Substitutions in a minibinder against an archaeal hemerythrin-like domain-containing protein

Target sequence: MVTINELMIQEHIKLLRLLSEIGEKQQTDFFITKTLLNKFREAVQRHFFQEETIIFERVIKVRGKKDLIRLIKEHKEINELIDKIEKDIDFNLSPKIDNLKIVFINHSRFETETFYPRLDKELNNKIKIRLS

Starting binder: DEDDDEETEEEILALLLEYSEKFPPSIVRMKRRIKREFDEVEDEMDDDESLALFIIAFLQRFRGME

The two are predicted to dock like this:
């Protein structure tokens, strides 16, 4: 049986691969780094849209409202970091790719290790309580 | 207890609205389409199991839109 967490893990794996490639290439070529960064921006914005529009808006009344606020603010922070990195590249400044990696990895782990497993459990547990 | 707070729910909705206004136009169009599709099945999402199933179906369908 497919769960919300399993689907989001698949998304996170793809994003982590892109982010790892950016880290590997950042020391070789600004054009390659900027190209990969734009690919990551597009993929992560599409992923955040999935989470916010398909999941978060629909589960506000379930549980984890404070976690939702954290996650949405972290989405905004990650987008701001991507914008700053792109700007730094454009001005030939040293981009803070490691900071983006740390923030995204911590965000991704919280979602897949805590938020989504709890959400999957709560949706199933409320059904059992109602029937008993 | 704080998770059931109506004020907290309003904060989440405000954050989601603010962030959605900053998405590219193509993503905003996708949001409108998905919202219409959820509205069309809203009556069928009458319990938590139905909600989970529709979320999963929409996530899988959205991935197929690529």
């Amino acid at each position: 049986m497919v769960t919300i967490n399993e689907l989001m893990i698949q998304e996170h794996i793809k994003l982590l691969r892109l982010l790892s490639e950016i880290g590997e290439k950042q020391q070789t070529d600004f054009f390659i780094t900027k190209t990969l960064l734009n690919k990551f921006r597009e993929a992560v914005q599409r992923h955040f849209f999935q989470e916010e529009t398909i999941i978060f808006e629909r589960v506000i009344k379930v549980r984890g409202k404070k976690d939702l606020i954290r996650l949405i603010k972290e989405h905004k922070e990650i987008n701001e970091l991507i914008d700053k990195i792109e700007k730094d590249i454009d001005f030939n400044l040293s981009p803070k790719i490691d900071n983006l990696k740390i923030v995204f990895i911590n965000h991704s782990r919280f979602e897949t290790e805590t938020f989504y497993p709890r959400l999957d459990k709560e949706l199933n547990n409320k059904i059992k309580i109602r029937l008993s | 207890d704080e998770d059931d707070d109506e004020e907290t729910e309003e904060e989440i909705l405000a954050l989601l609205l603010e962030y959605s206004e900053k998405f590219p136009p193509s993503i905003v169009r996708m949001k409108r389409r998905i919202k219409r599709e959820f509205d069309e099945v809203e009556d069928e999402m009458d319990d938590d199991e139905s909600l989970a199933l529709f979320i999963i179906a929409f996530l899988q369908r959205f991935r197929g839109m690529e």

All structures and binding outcomes here are model predictions, so experiments could show something different.

1. I12F changes a residue in the binder's first helix that packs against target I60, K65, L68 and I69. Predicted affinity declines from the baseline, meaning the best design so far, which remains the starting binder. The phenylalanine reaches target F56 and I72 but loses K65. A ring looks chemically reasonable on this hydrophobic patch, and the contacts do not explain the decline.

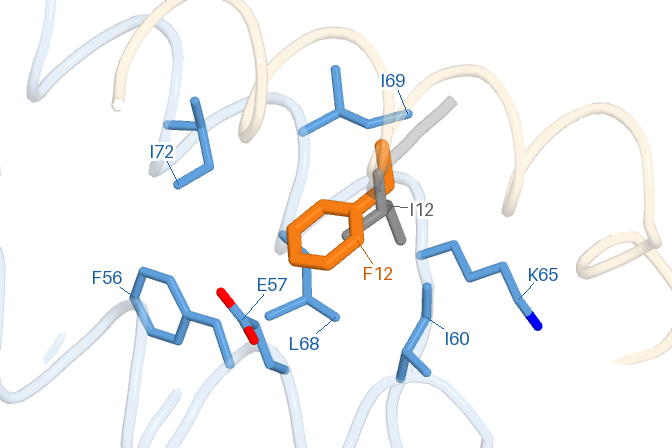
Binder I12F beside target F56, E57, I60, K65, L68, I69 and I72, with the old side chain gray, the new one orange and target residues blue. In every panel, a dashed line is a polar contact in that particular model; the discussion ignores those that don't recur across predictions.

2. F62I and E66Q come together. Binder F62, in the third helix, lies against target R46, F49, Q50 and I54 and hydrogen bonds to R46 through its backbone, while the terminal E66 forms a salt bridge with R46. On this prediction, the pair would make binding weaker, so it is dropped. I62 retains only Q50, Q66 just grazes the target, and binder F38 loses target I54. Reduced packing, the missing charge pair or both could be responsible.

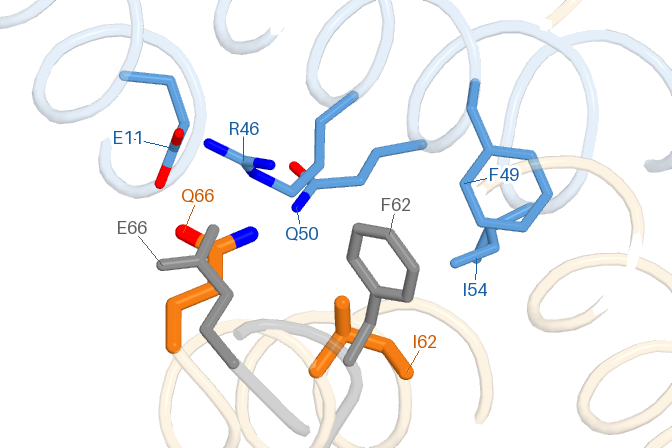
Binder F62I and E66Q with target E11, R46, F49, Q50 and I54.

3. I27T and F38V both alter the binder's second helix, where I27 touches target Q45 and F49, and F38 touches target I54 and R58. With these substitutions, the binder is predicted to grip the target worse, and the baseline stands. The variant cannot be placed reliably, so its contacts are unknown. Both substitutions remove hydrophobic bulk, a plausible cause, but neither is tested alone.

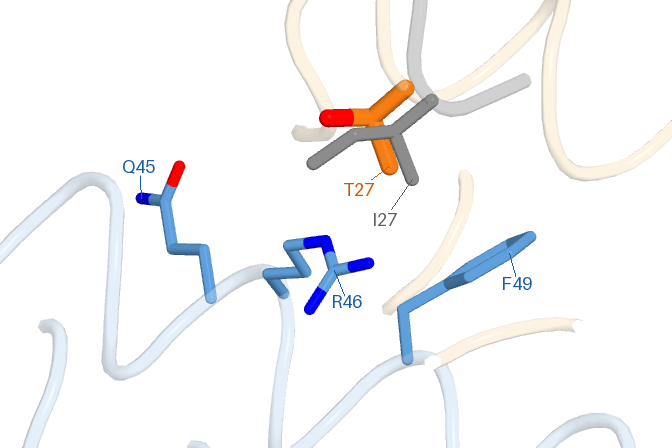
Binder I27T with target Q45, R46 and F49.

4. Y19R replaces a first-helix tyrosine that rests on target E52, K76 and N79 and hydrogen bonds to N79. Applied to the baseline, it favors binding in the model and is carried forward. The arginine forms a salt bridge with E52 and packs against target I72. Pairing with the acid probably outweighs the lost hydrogen bond, although contacts also shift elsewhere: binder L16 and F23 gain aromatic neighbors while M30 and I34 lose packing.

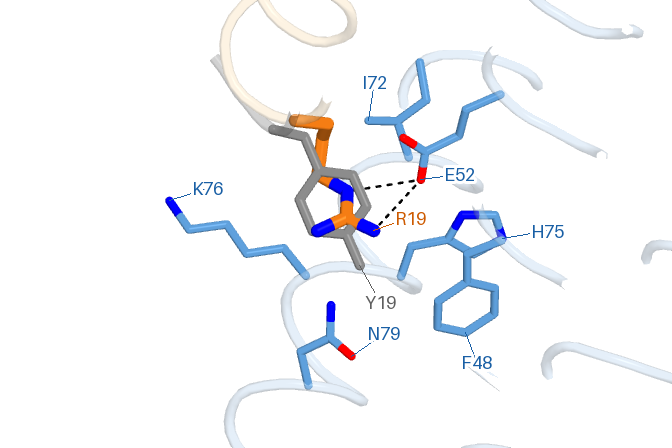
Binder Y19R with target F48, E52, I72, H75, K76 and N79.

5. D3N removes a charge from the binder's N-terminal loop, where D3 currently packs and hydrogen bonds with target K65 and K66. The predicted binding verdict is steady, and the variant is set aside. The asparagine has no persistent contact, which suggests that this probably flexible tail contributes little.

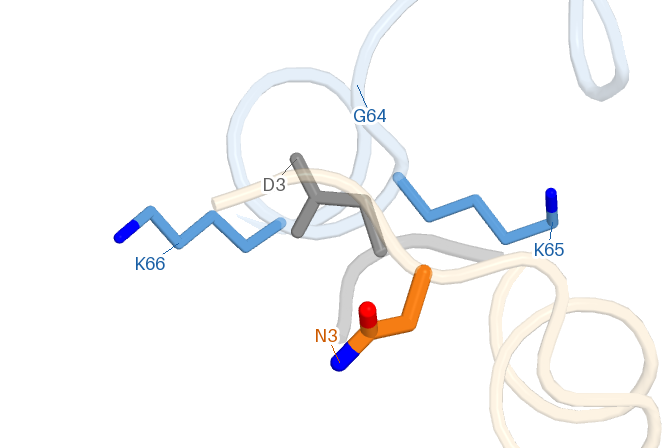
Binder D3N with target G64, K65 and K66.

6. E9M changes a first-helix glutamate that touches target I60 and forms a salt bridge with target K61. As modeled, it appears to leave binding unaffected, so E9 stays. Methionine packs against I60, K61 and K65, and that extra packing may offset the lost charge pair.

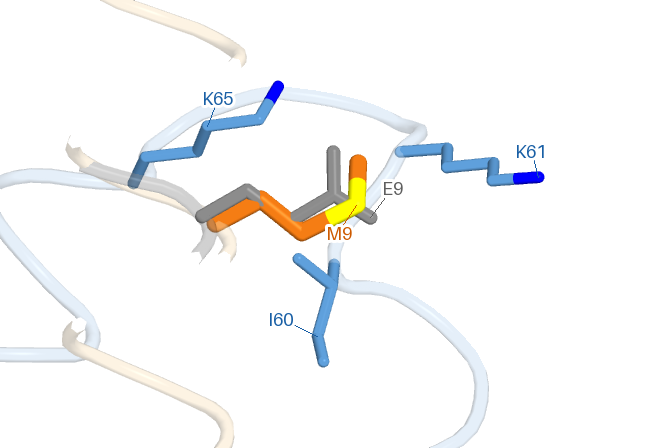
Binder E9M with target I60, K61 and K65.

7. I27L swaps isomers at a second-helix position now touching target Q45, R46 and F49. Predicted affinity improves over the baseline, and L27 is kept. Leucine holds R46 and F49 but leaves Q45, while binder K31 gains a hydrogen bond to the backbone of target T53 and a salt bridge with E57. Leucine suits helices better than β-branched isoleucine and may let this one seat more comfortably.

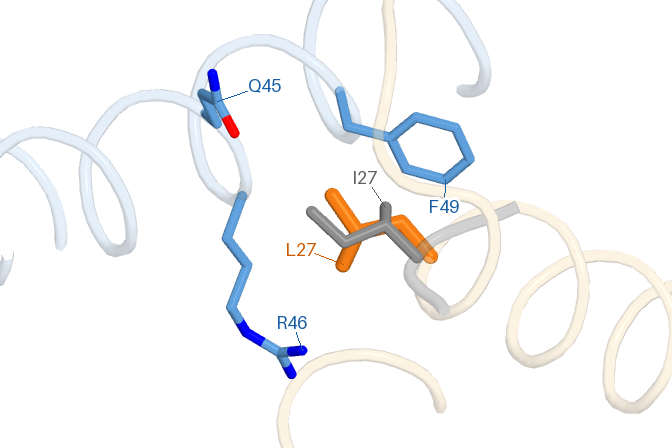
Binder I27L with target Q45, R46 and F49.

8. E42I and E66M replace two binder acids. E42, in the second helix, only brushes target R58, while E66 pairs with target R46 but also sits near the like-charged target E11. On this prediction, binding would be no different, and neither substitution is retained. I42 remains marginal, and M66 packs on R46 without a salt bridge. That bridge may be dispensable, or its loss may be balanced by less repulsion.

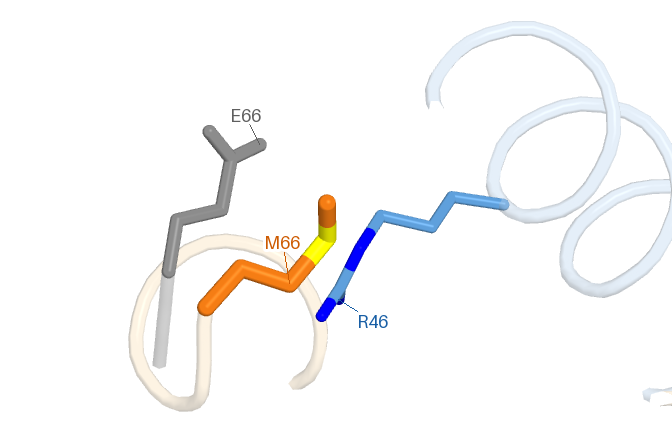
Binder E66M with target R46.

9. D48P and S50T sit at the start of the binder's third helix. D48 touches target L123, and S50 has no consistent partner. With this pair, the binder is expected to grip the target better, and both join the baseline. P48 still touches L123 and T50 still has no partner, but binder M30 and I34 regain target F49, and I34 adds T53. Proline often suits a helix's first turn and is a less polar neighbor for leucine, though the credit cannot be divided between the substitutions.

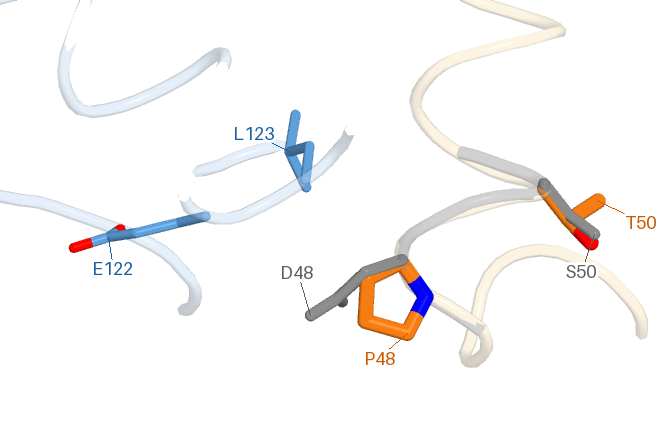
Binder D48P and S50T with target E122 and L123.

10. D4W puts a large aromatic into the binder's N-terminal loop, where D4 makes only glancing contact with target K65. Applied to the baseline, it is predicted to be binding-neutral and is not adopted. The tryptophan finds no stable partner, so its hydrophobic surface presumably goes unused.

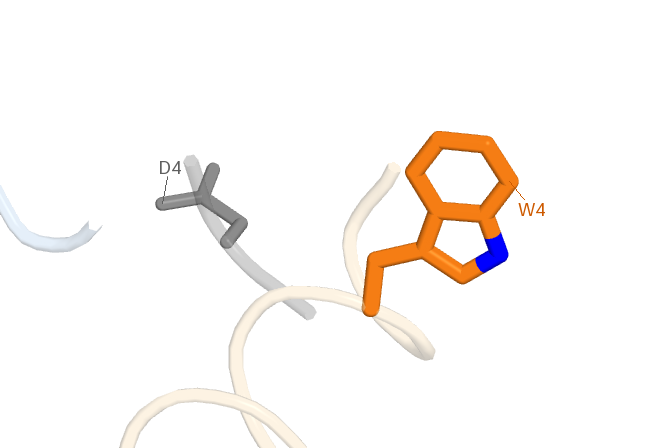
Binder D4W, with the old binder overlaid on the new pose and no target residue near enough to draw.

11. K35D reverses the charge of a second-helix residue that lies just within reach of target R58. The computed binding verdict is an improvement, and D35 enters the baseline. The aspartate forms a salt bridge with R58, and binder K31 recovers its bridge to target E57. Turning a like-charge neighbor of R58 into a partner is the likely benefit, apparently enough to tolerate having E57 near the new acid.

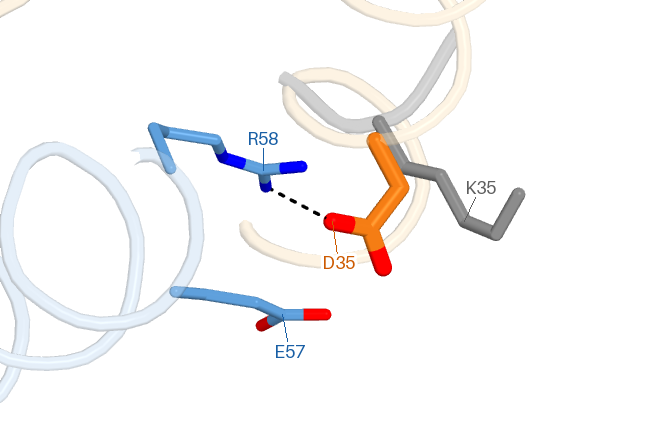
Binder K35D with target E57 and R58.

12. F62W enlarges the third-helix ring that covers target R46, F49, Q50 and I54. In the model it appears to leave binding unaffected, and phenylalanine stays. Tryptophan keeps only I54, while binder L15 picks up target K73. Since these losses carry no apparent cost, the contact losses at position 62 may not by themselves explain variant 2.

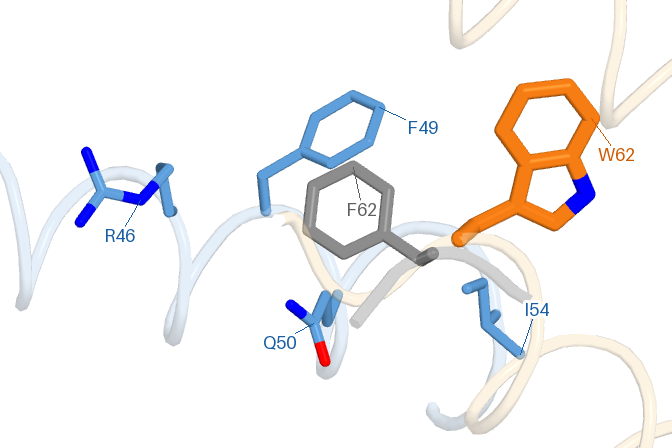
Binder F62W with target R46, F49, Q50 and I54.

13. I34L changes a second-helix residue packed against target F49, T53 and I54. Predicted affinity shows no departure from the baseline, which keeps I34. Leucine touches the same residues, so either shape seems to serve, and the gain from this swap at position 27 is evidently no general rule.

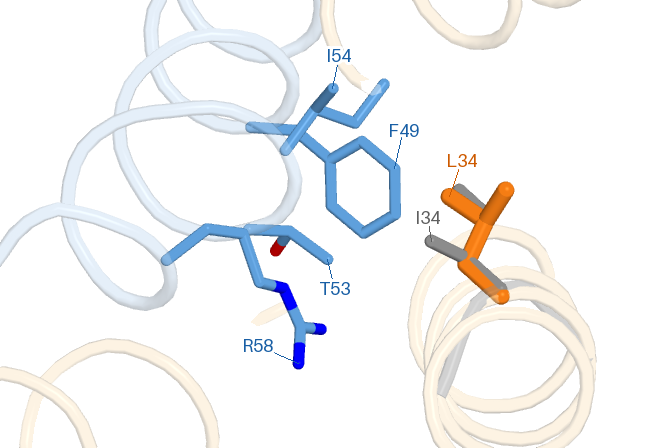
Binder I34L with target F49, T53, I54 and R58.

14. E42I now appears alone, at a second-helix position with no lasting target contact. On this prediction, it would make binding no different, and it is left out. Isoleucine also stays clear of the target. Binder D4 gains a salt bridge with target K65 and binder M45 meets target R58, without evident benefit.

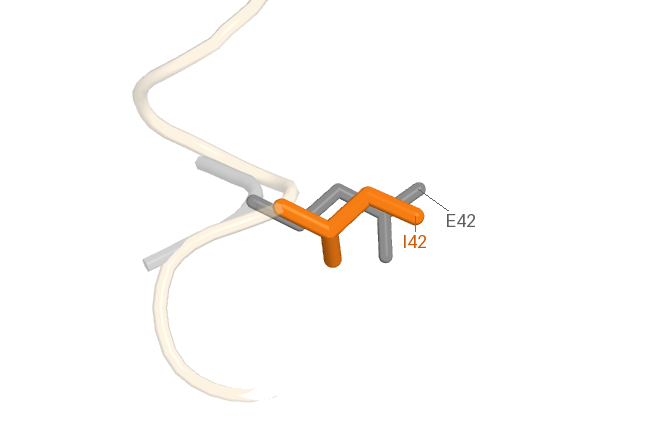
Binder E42I, with no target residue near enough to draw.

15. D3N returns on the current baseline, where binder D3 forms a salt bridge with target R63 and hydrogen bonds with target G64 and K65. The modeled binder grips the target about the same, so D3 remains. Asparagine again has no settled contact. The aspartate's shifting partners reinforce the impression of a loosely held tail.

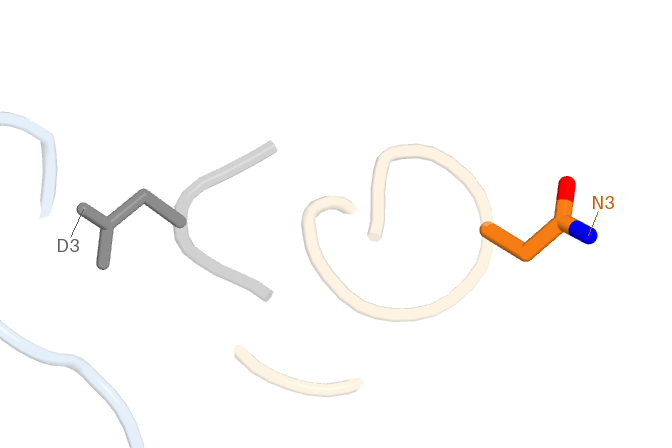
Binder D3N, with the old binder overlaid on the new pose and no target residue near enough to draw.

16. I12F and E66Q are combined. Binder I12 still packs against target I60, K65, L68 and I69, and binder E66 pairs with target R46. Applied to the baseline, the combination is predicted to be binding-neutral and is not kept. F12 trades K65 for target F56, E57 and I72, Q66 only skims R46, and binder E9 and L15 gain target K65 and K73, respectively. The contrast with variant 1 suggests that the ring's effect depends on the rest of the binder.

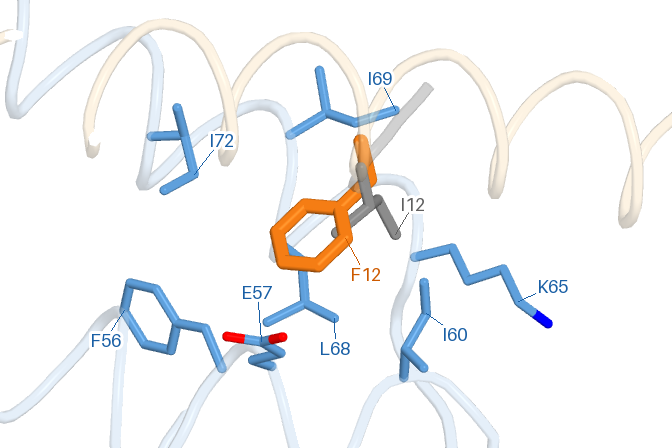
Binder I12F with target F56, E57, I60, K65, L68, I69 and I72.

The best design overall is variant 11, carrying Y19R, I27L, K35D, D48P and S50T. It is predicted to bind far better than the starting binder, with a confidently modeled interface.

Final binder: DEDDDEETEEEILALLLERSEKFPPSLVRMKRRIDREFDEVEDEMDDPETLALFIIAFLQRFRGME

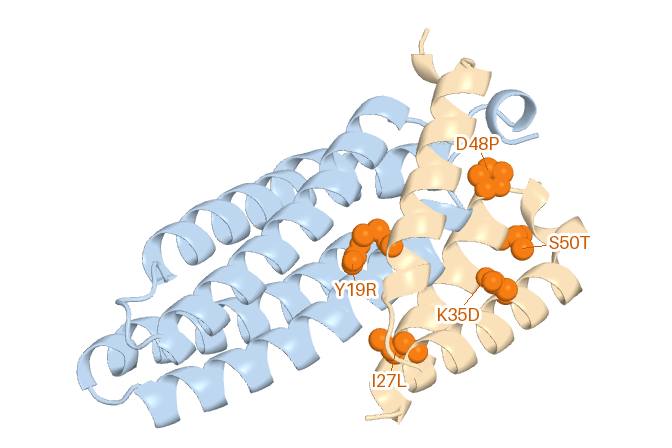
The whole final complex, with the target pale blue, the binder pale orange and side chains that differ from the start as orange spheres.

For this target, the predictions favor hydrophobic packing from all three binder helices. Binder I12, L13, L15 and L16 cover the patch formed by target F56, I60, L68, I69 and I72. Binder F23, L27, M30, I34 and F62 gather around target F49, with I34 and F62 also reaching I54. Binder I55, I56 and L59 cover the surface around target I4, L7 and M8, though these positions are not varied. Leucine is preferred at binder position 27, either leucine or isoleucine serves at 34, and either phenylalanine or tryptophan at 62.

The predictions also favor charges matched to their neighbors: arginine at binder position 19 facing target E52, and aspartate at 35 facing target R58, with binder K31 next to target E57. Proline at binder position 48, against target L123, is favored together with threonine at 50.

They argue against shrinking binder positions 27 and 38 together, or combining F62I with E66Q. Phenylalanine at binder position 12 is at best neutral, and the substitutions tried at 3, 4, 9, 42 and 66 bring no predicted gain.